# Fitting a helical minibinder to a Marinitoga ferritin family protein

The site on this ferritin family protein from Marinitoga poses a problem of mixed chemistry. Its helices expose aromatic rings, methionines and isoleucines among lysines and carboxylates, so a binder must cover greasy surface while leaving nearby charges either water or a partner.

Target sequence: MKKGIIGILNYALAKEIEGREFYKMKMESLSNQELKQIFHSLANMEQGHVEYIKRLIERYENDESLIVEFEESEENIFEKRELEEITGGTVSNMTLDLTVLKMGYMIEDDFMKFYLKAAESVDNKEAKELFLKLAKWEEHHRDTLYDYYKILSDEYWTNMNFTPLY

Starting binder, 78 residues: SLEDFQDLINAIEDFAKDLNPEDKEDAKFLLRFASTTRKAYVELSDSDDDSFKEFAKYHIEQAKKILELFLEEFEESR

The predicted pose of the binder on its target:
């Protein structure tokens, strides 16, 4: 059990690092300035998750409680943004941004499902509660990215329908 | 399966040889993601606990779906 939980936490650490790097990489390729800032914020939140999981691994190896306070403030950042701020781009820029948003919310959906399955796989109550908490954080990231994807997708199809063809 | 997953890794490596610099960076990300997944699968599959083995099997299949999607995006952009 202890070896298995450490294994899951090490895997989680690696996934959070790669998620951070994905958002940093795609932030530079996004054309929409508000999406760039959202991805910058997501990279910072994933870094916070990295540090949090490192602390949990350390505590668990020292036979300490996994109940560690971590204040997740990323919800306030997302809730302050209006969804309409991402509209108004060109059709070609929207295609690029749509692909990046799709990759983003699928990655976050994978993270959420990872933590839900991790919670099912452990008997330790503290570890189960931890993984359910992490799953909820990733669910918020997925839902936010999906909402932006939907809004931009609707605008893209509206522009395609109103674009004259010769 | 681990073999199917390795086949996807090999396909991405081969496909990346001809990509422009920007798409090569995306391929490098996918290869790191795949490497992380493969290492975790091996480590968790070596567990005495069947639930951790099932966890590993579940997540290598999810990672496979992600790699397949990204590979399709690369092929369409060629």
């Amino acid at each position: 059990m202890k070896k298995g939980i450490i294994g899951i936490l090490n895997y989680a650490l690696a996934k959070e690092i790669e998620g951070r790097e994905f958002y940093k990489m795609k932030m530079e390729s996004l054309s929409n300035q508000e999406l760039k800032q959202i991805f910058h914020s997501l990279a910072n939140m994933e870094q916070g998750h990295v540090e949090y999981i490192k602390r949990l691994i350390e505590r668990y190896e020292n036979d300490e409680s996994l109940i560690v306070e971590f204040e997740e403030s990323e919800e306030n950042i997302f809730e302050k943004r209006e969804l309409e701020e991402i509209t108004g781009g060109t059709v070609s820029n929207m295609t690029l941004d749509l692909t990046v948003l799709k990759m983003g919310y699928m990655i976050e959906d994978d993270f959420m499902k990872f933590y839900l399955k991790a919670a099912e796989s452990v008997d330790n109550k503290e570890a189960k509660e931890l993984f359910l908490k992490l799953a909820k954080w990733e669910e918020h990231h997925r839902d936010t990215l999906y909402d932006y994807y939907k809004i931009l997708s609707d605008e893209y199809w509206t522009n395609m329908n109103f674009t004259p063809l010769y | 399966s681990l073999e199917d997953f390795q086949d996807l890794i090999n396909a991405i490596e081969d496909f990346a040889k001809d990509l422009n610099p920007e798409d090569k960076e995306d391929a490098k990300f996918l290869l790191r993601f795949a490497s992380t997944t493969r290492k975790a699968y091996v480590e968790l599959s070596d567990s005495d606990d069947d639930s951790f083995k099932e966890f590993a099997k579940y997540h290598i299949e999810q990672a496979k779906k992600i790699l397949e999607l990204f590979l399709e995006e690369f092929e369409e952009s060629r």

The binder meets the site with its second and third helices, and each step mutates the working design, the best binder so far. The structures and binding effects here are all computed, and none has been measured.

## The ends and middle of the interface

With Asp26→Gln, Phe52→Gln and Tyr58→Asp, predicted binding comes out far weaker than for the starting design. Originally, Asp26 pairs with target Lys26, Tyr58 rests against target Lys117, and Phe52 covers target Met1, Gly4, Ile8, Ser121 and Val122. The variant cannot be placed reliably. Losing a charge pair and aromatic packing together is a plausible cause.

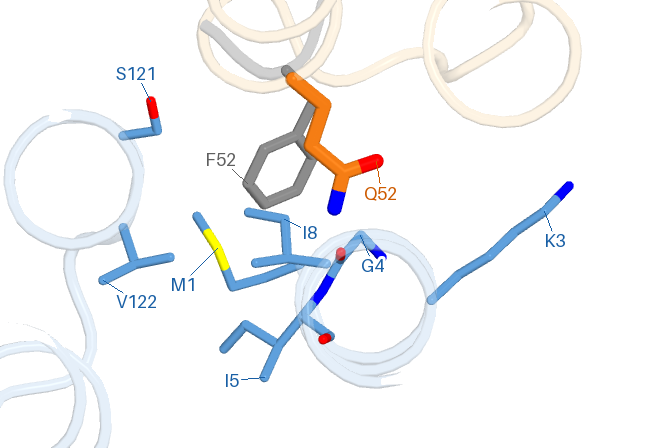
Phe52→Gln, laid onto the earlier pose, with the old side chain gray, the new one orange, and target residues including Met1, Ile8 and Val122 blue. Only one of the repeated predictions is pictured each time, with dashes for its possible hydrogen bonds; a bond that most other predictions lack is treated as absent in the text.

Computationally, the binder carrying Phe29→Tyr binds comparably to the working design, which stays unchanged. Either ring, projecting from helix 2, lies against target Glu18, Phe22 and Ile107, so the hydroxyl seems tolerated without adding anything.

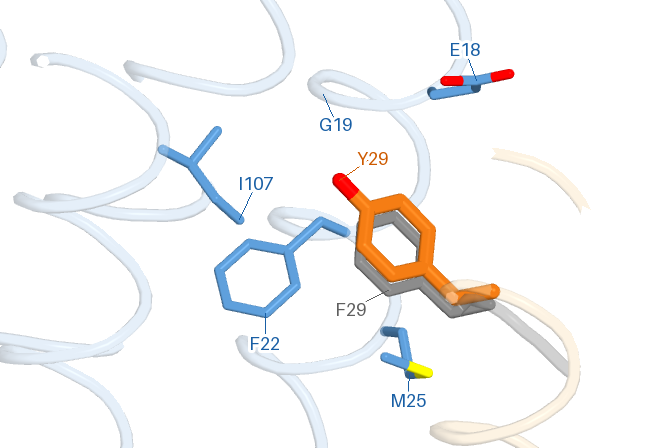
Phe29→Tyr beside target Glu18, Phe22 and Ile107.

Against the working design, Asp26→Phe likely loses on predicted binding. It removes the helix 2 carboxylate that pairs with target Lys26, and no dependable pose emerges. A ring apparently cannot make up for that salt bridge.

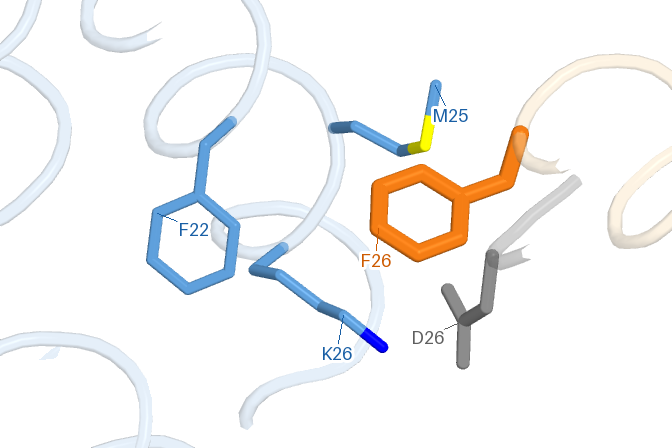
Asp26→Phe near target Phe22, Met25 and Lys26.

With Phe29→Tyr and Leu44→Met, modelled binding comes out weaker than for the working design. Leu44, on helix 2, had lain over target Gly7; the variant's placement is uncertain. Since the tyrosine alone is neutral, suspicion falls on methionine, whose flexible chain may settle less well over glycine's exposed backbone.

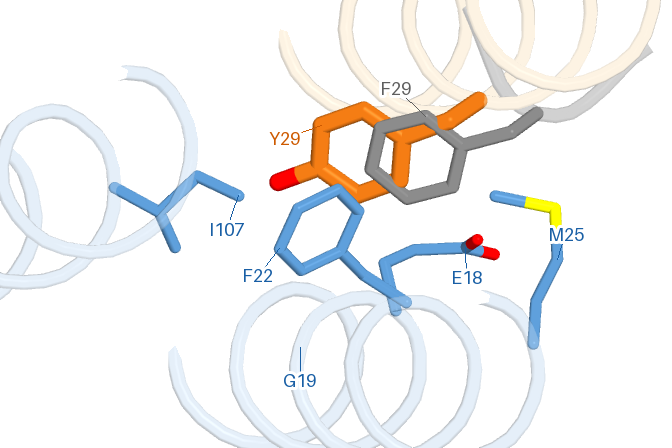
Phe29→Tyr with target Gly19, Phe22 and Met25.

Computationally, the binder carrying Phe33→Met and Tyr58→Phe binds more favorably than the working design and replaces it. Position 33 on helix 2 only grazes the target either way, while Phe58 on helix 3 keeps target Lys117 and adds Lys113, plausibly along their hydrocarbon stems. Target Glu18 trades its salt bridge with binder Arg32 for a hydrogen bond with binder Thr36. Neither mutation can be credited separately.

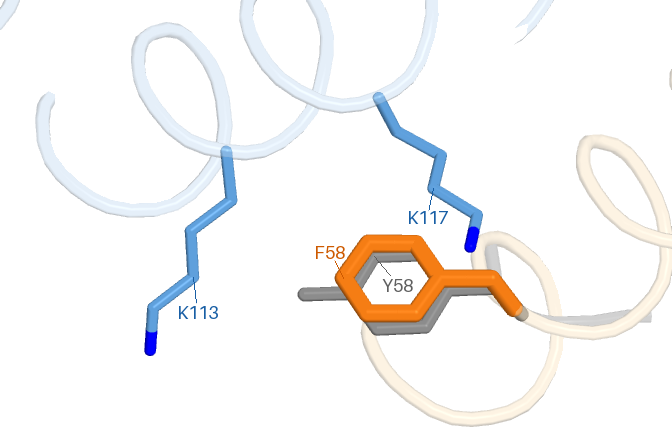
Tyr58→Phe beside target Lys113 and Lys117.

Against this new working design, Phe29→Leu likely loses on predicted binding. Leucine still reaches target Phe22 but gives up Glu18 and Ile107, suggesting that it takes a broad ring to span this patch.

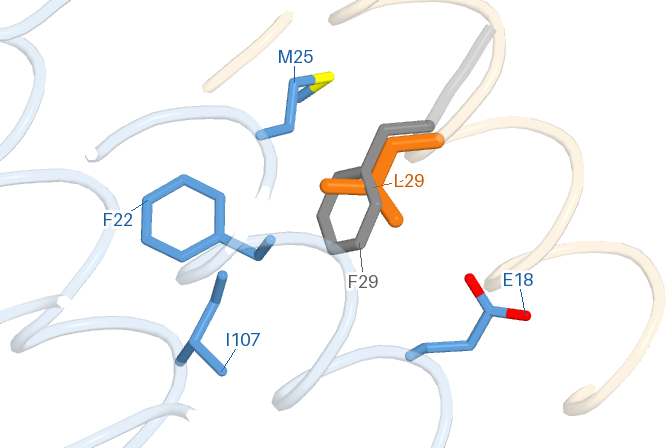
Phe29→Leu among target Glu18, Phe22 and Ile107.

With Glu22→Val, Phe29→Tyr and Phe70→Val, computed binding comes out weaker than for the working design. Binder position 22 stays marginal and Tyr29 keeps the ring's partners. On helix 3, however, Phe70 had covered target Met103 and Met106, whereas valine only brushes Met106. That lost packing is the likeliest cause, though it is not isolated.

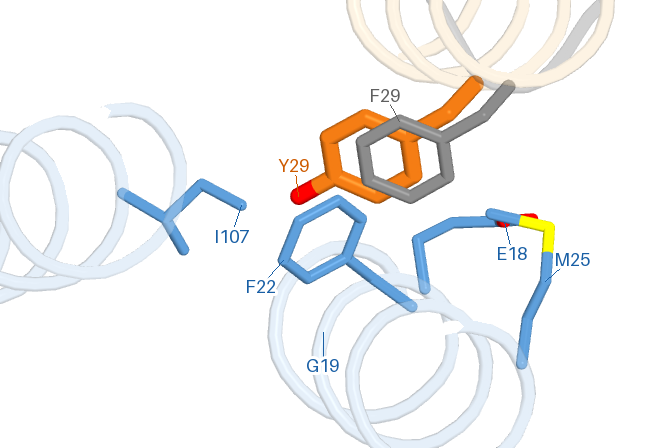
Phe29→Tyr facing target Glu18, Phe22 and Ile107.

Computationally, the binder carrying Phe29→His and Ser51→Phe binds far less favorably than the working design. No trustworthy pose is found. Histidine is smaller and more polar than the ring it replaces, and phenylalanine may crowd the spot where Ser51, on helix 3, hydrogen-bonds to the backbone of target Ser121.

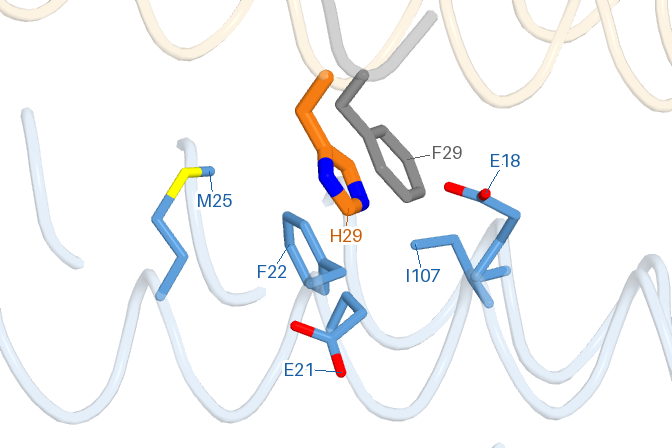
Phe29→His near target Glu18, Phe22 and Ile107.

Against the working design, Phe29→His with Thr37→Asp and Ser51→Asp likely loses heavily on predicted binding. Besides altering the ring, this replaces the hydroxyls that bond to target Tyr11 and Ser121. Aspartate is costly to bury and normally cannot donate a hydrogen bond, but without a reliable pose that explanation remains an inference.

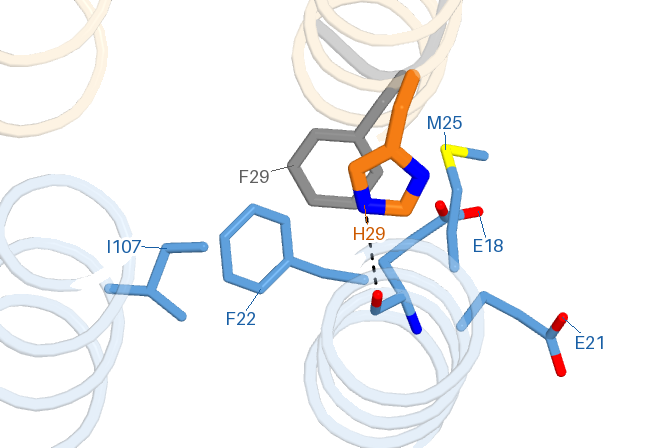
Phe29→His with target Glu21, Phe22 and Met25.

## Helix 3 and its neighbors

With Ile66→Leu, predicted binding comes out stronger than for the working design, and the mutation is kept. Leucine stays against target Asp110 and also reaches Met106. Moving the branch point outward probably lets the same volume fit better, and leucine generally suits a helix well.

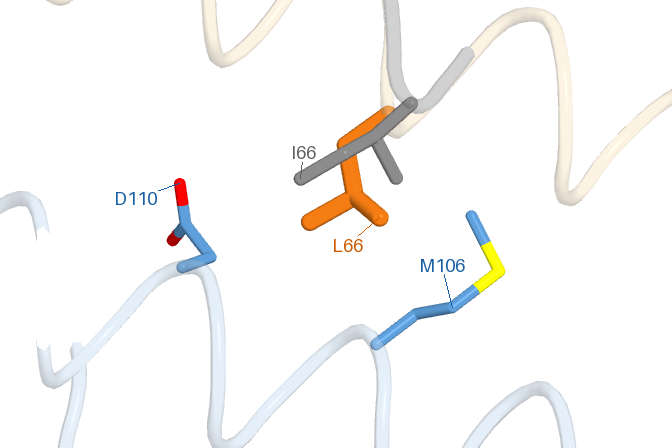
Ile66→Leu beside target Met106 and Asp110.

Computationally, the binder carrying Glu43→Asp, Phe52→Glu and Phe55→His binds far less favorably than the working design. Glu43 has no consistent partner, but Phe52 covers the target's N-terminal patch, and Phe55 sits among target Ile8, Tyr11, Phe114, Lys117, Ala118 and Ser121. The variant has no clear placement, probably because polar groups now face this largely nonpolar surface.

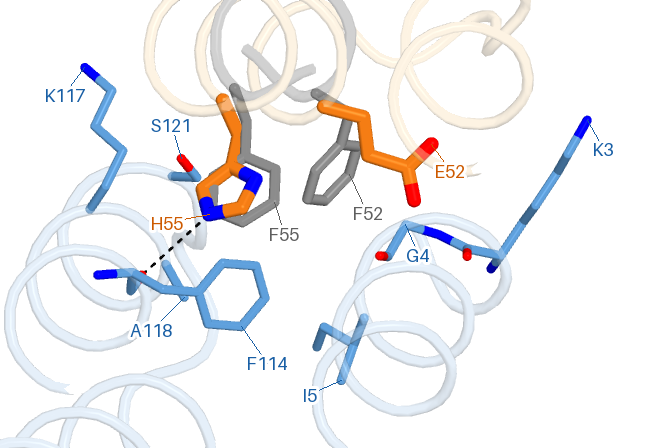
Phe55→His and Phe52→Glu near target Gly4, Ile5, Phe114 and Ala118.

Against the working design, Gln62→Arg likely ties on predicted binding and is not adopted. Glutamine hardly reaches target Asp110 and Lys113. Arginine forms a salt bridge with the first but lies against the positively charged second, so attraction and repulsion may cancel.

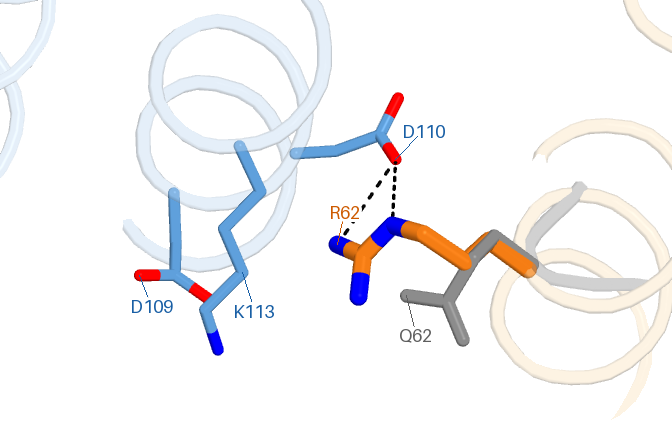
Gln62→Arg beside target Asp109, Asp110 and Lys113.

With Thr37→Trp, modelled binding comes out weaker than for the working design. Threonine, on helix 2, only skims target Tyr11, and the indole does little more with Tyr11, Lys15 and Asp110. Meanwhile binder Phe29, Thr36 and Ser51 lose their packing against target Glu18, Tyr11 and Ser121 respectively, as though the bulk unseats the binder.

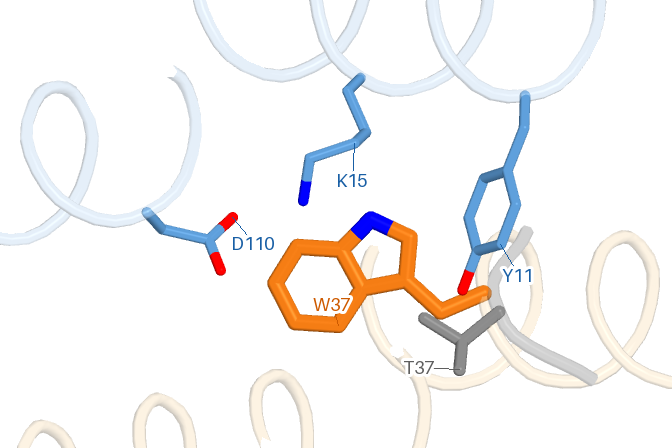
Thr37→Trp near target Tyr11, Lys15 and Asp110.

## The aromatic patches and the polar rim

Computationally, the binder carrying Glu25→Gln, Phe52→Ile and Gln62→Arg binds more favorably than the working design, and all three mutations are carried forward. Binder position 25 loses its charge and still just brushes target Met25. Ile52 keeps target Met1 and Gly4 but lets go of Ile5, Ile8 and Val122, while Arg62 again pairs with target Asp110. Since arginine alone ties and isoleucine covers less, the contacts do not explain the gain.

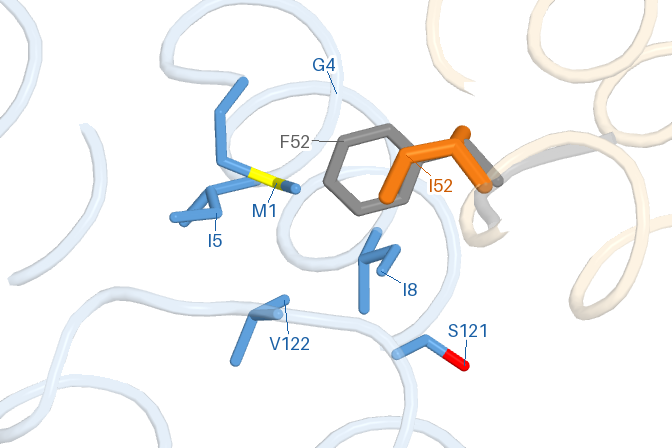
Phe52→Ile among target Met1, Gly4, Ile8 and Val122.

Against the working design, Phe29→Tyr with His59→Asn and Phe74→Val likely wins on predicted binding, and the set is kept. Tyr29 holds target Glu18, Phe22 and Ile107 but loses Met25. On helix 3, Asn59 keeps target Phe114 and exchanges Lys117 for Tyr11. Val74 releases target Met103, which binder Asp26 and Leu30 now touch. Helix 2 may be settling closer, though no single mutation can claim the effect.

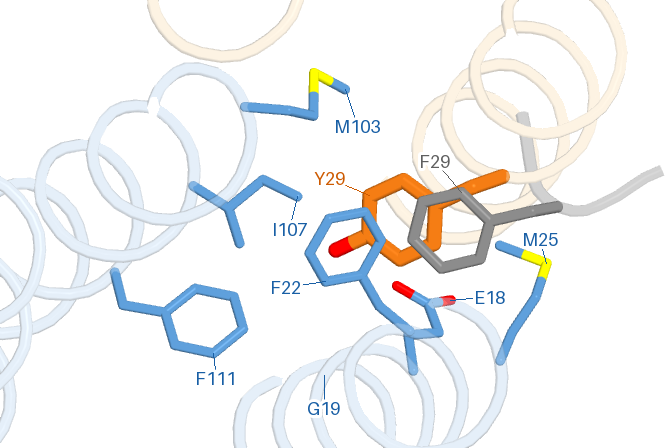
Phe29→Tyr with target Glu18, Phe22, Met103 and Ile107.

With Phe55→Glu and Leu66→Arg, predicted binding comes out far weaker than for the working design. Phe55 had nestled against target Ile8, Phe114 and Ala118, and Leu66 against target Met106 and Asp110. No credible pose results. Burying charges at these packing positions probably costs more than any pairing with target Asp110 could repay.

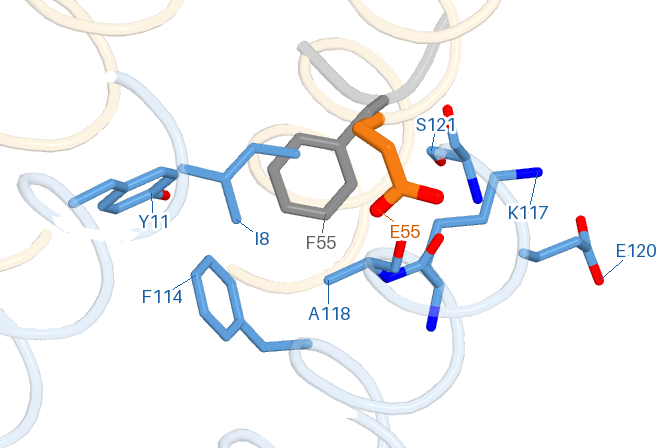
Phe55→Glu, laid onto the earlier pose, among target Ile8, Tyr11, Phe114 and Ala118.

Computationally, the binder carrying Glu22→Asn and Asn59→Ser binds comparably to the working design, so neither mutation is kept. Asn22, on helix 2, stays against target Leu96 and adds hydrogen bonding to Lys26. Ser59 keeps target Tyr11 but loses Phe114, and binder Arg62 loses its hydrogen bond to target Tyr11. Gains and losses plausibly balance.

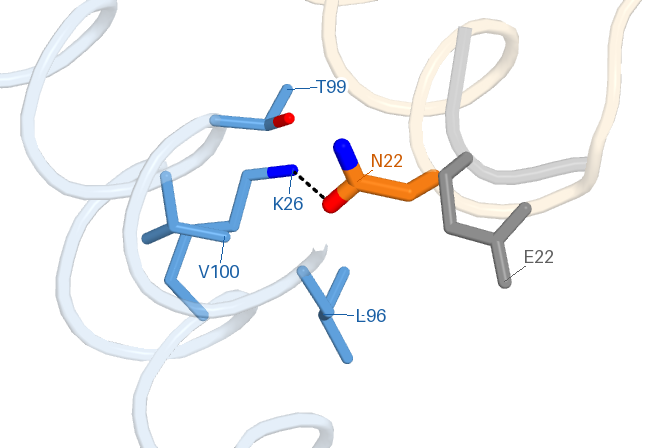
Glu22→Asn near target Lys26 and Leu96.

## What this target wants

The best design overall carries Glu25→Gln, Phe29→Tyr, Phe33→Met, Phe52→Ile, Tyr58→Phe, His59→Asn, Gln62→Arg, Ile66→Leu and Phe74→Val. It is predicted to bind far better than the start, with a confidently modelled interface.

Final sequence: SLEDFQDLINAIEDFAKDLNPEDKQDAKYLLRMASTTRKAYVELSDSDDDSIKEFAKFNIERAKKLLELFLEEVEESR

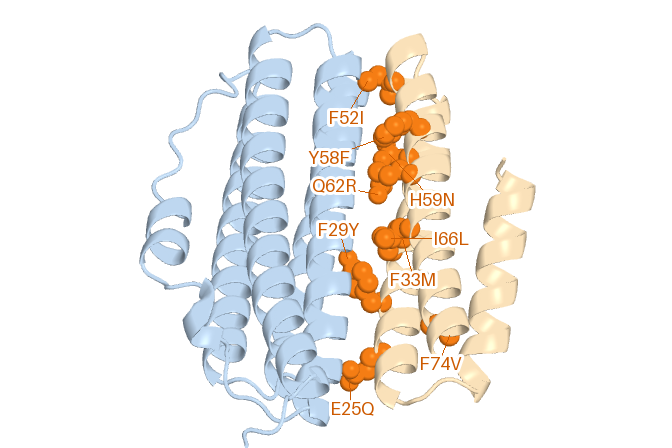
The whole final complex, with the target pale blue, the binder pale orange, and side chains that differ from the start as orange spheres.

The predictions favor nonpolar side chains along binder helix 3: Phe55 against target Ile8 and Phe114, isoleucine or phenylalanine at 52 over target Met1 and Gly4, Phe58 along target Lys113 and Lys117, and Leu66 reaching target Met106. Only the leucine's benefit is shown by a lone mutation. On helix 2, they favor phenylalanine or tyrosine at 29, spanning target Glu18, Phe22 and Ile107, and probably leucine at 44 over target Gly7.

Around this packing, they favor keeping binder Asp26 opposite target Lys26 and small hydroxyl residues at binder positions 37 and 51. Binder Arg62 pairs with target Asp110 but brings no predicted gain alone, and binder position 59 accepts several polar residues.

The predictions argue against shrinking binder position 29 to leucine or putting tryptophan at 37 and, less certainly, against trimming binder Phe70. The largest predicted losses all come from combined mutations that put a more polar side chain, such as histidine, glutamine or glutamate, in place of a ring at binder position 29, 52 or 55.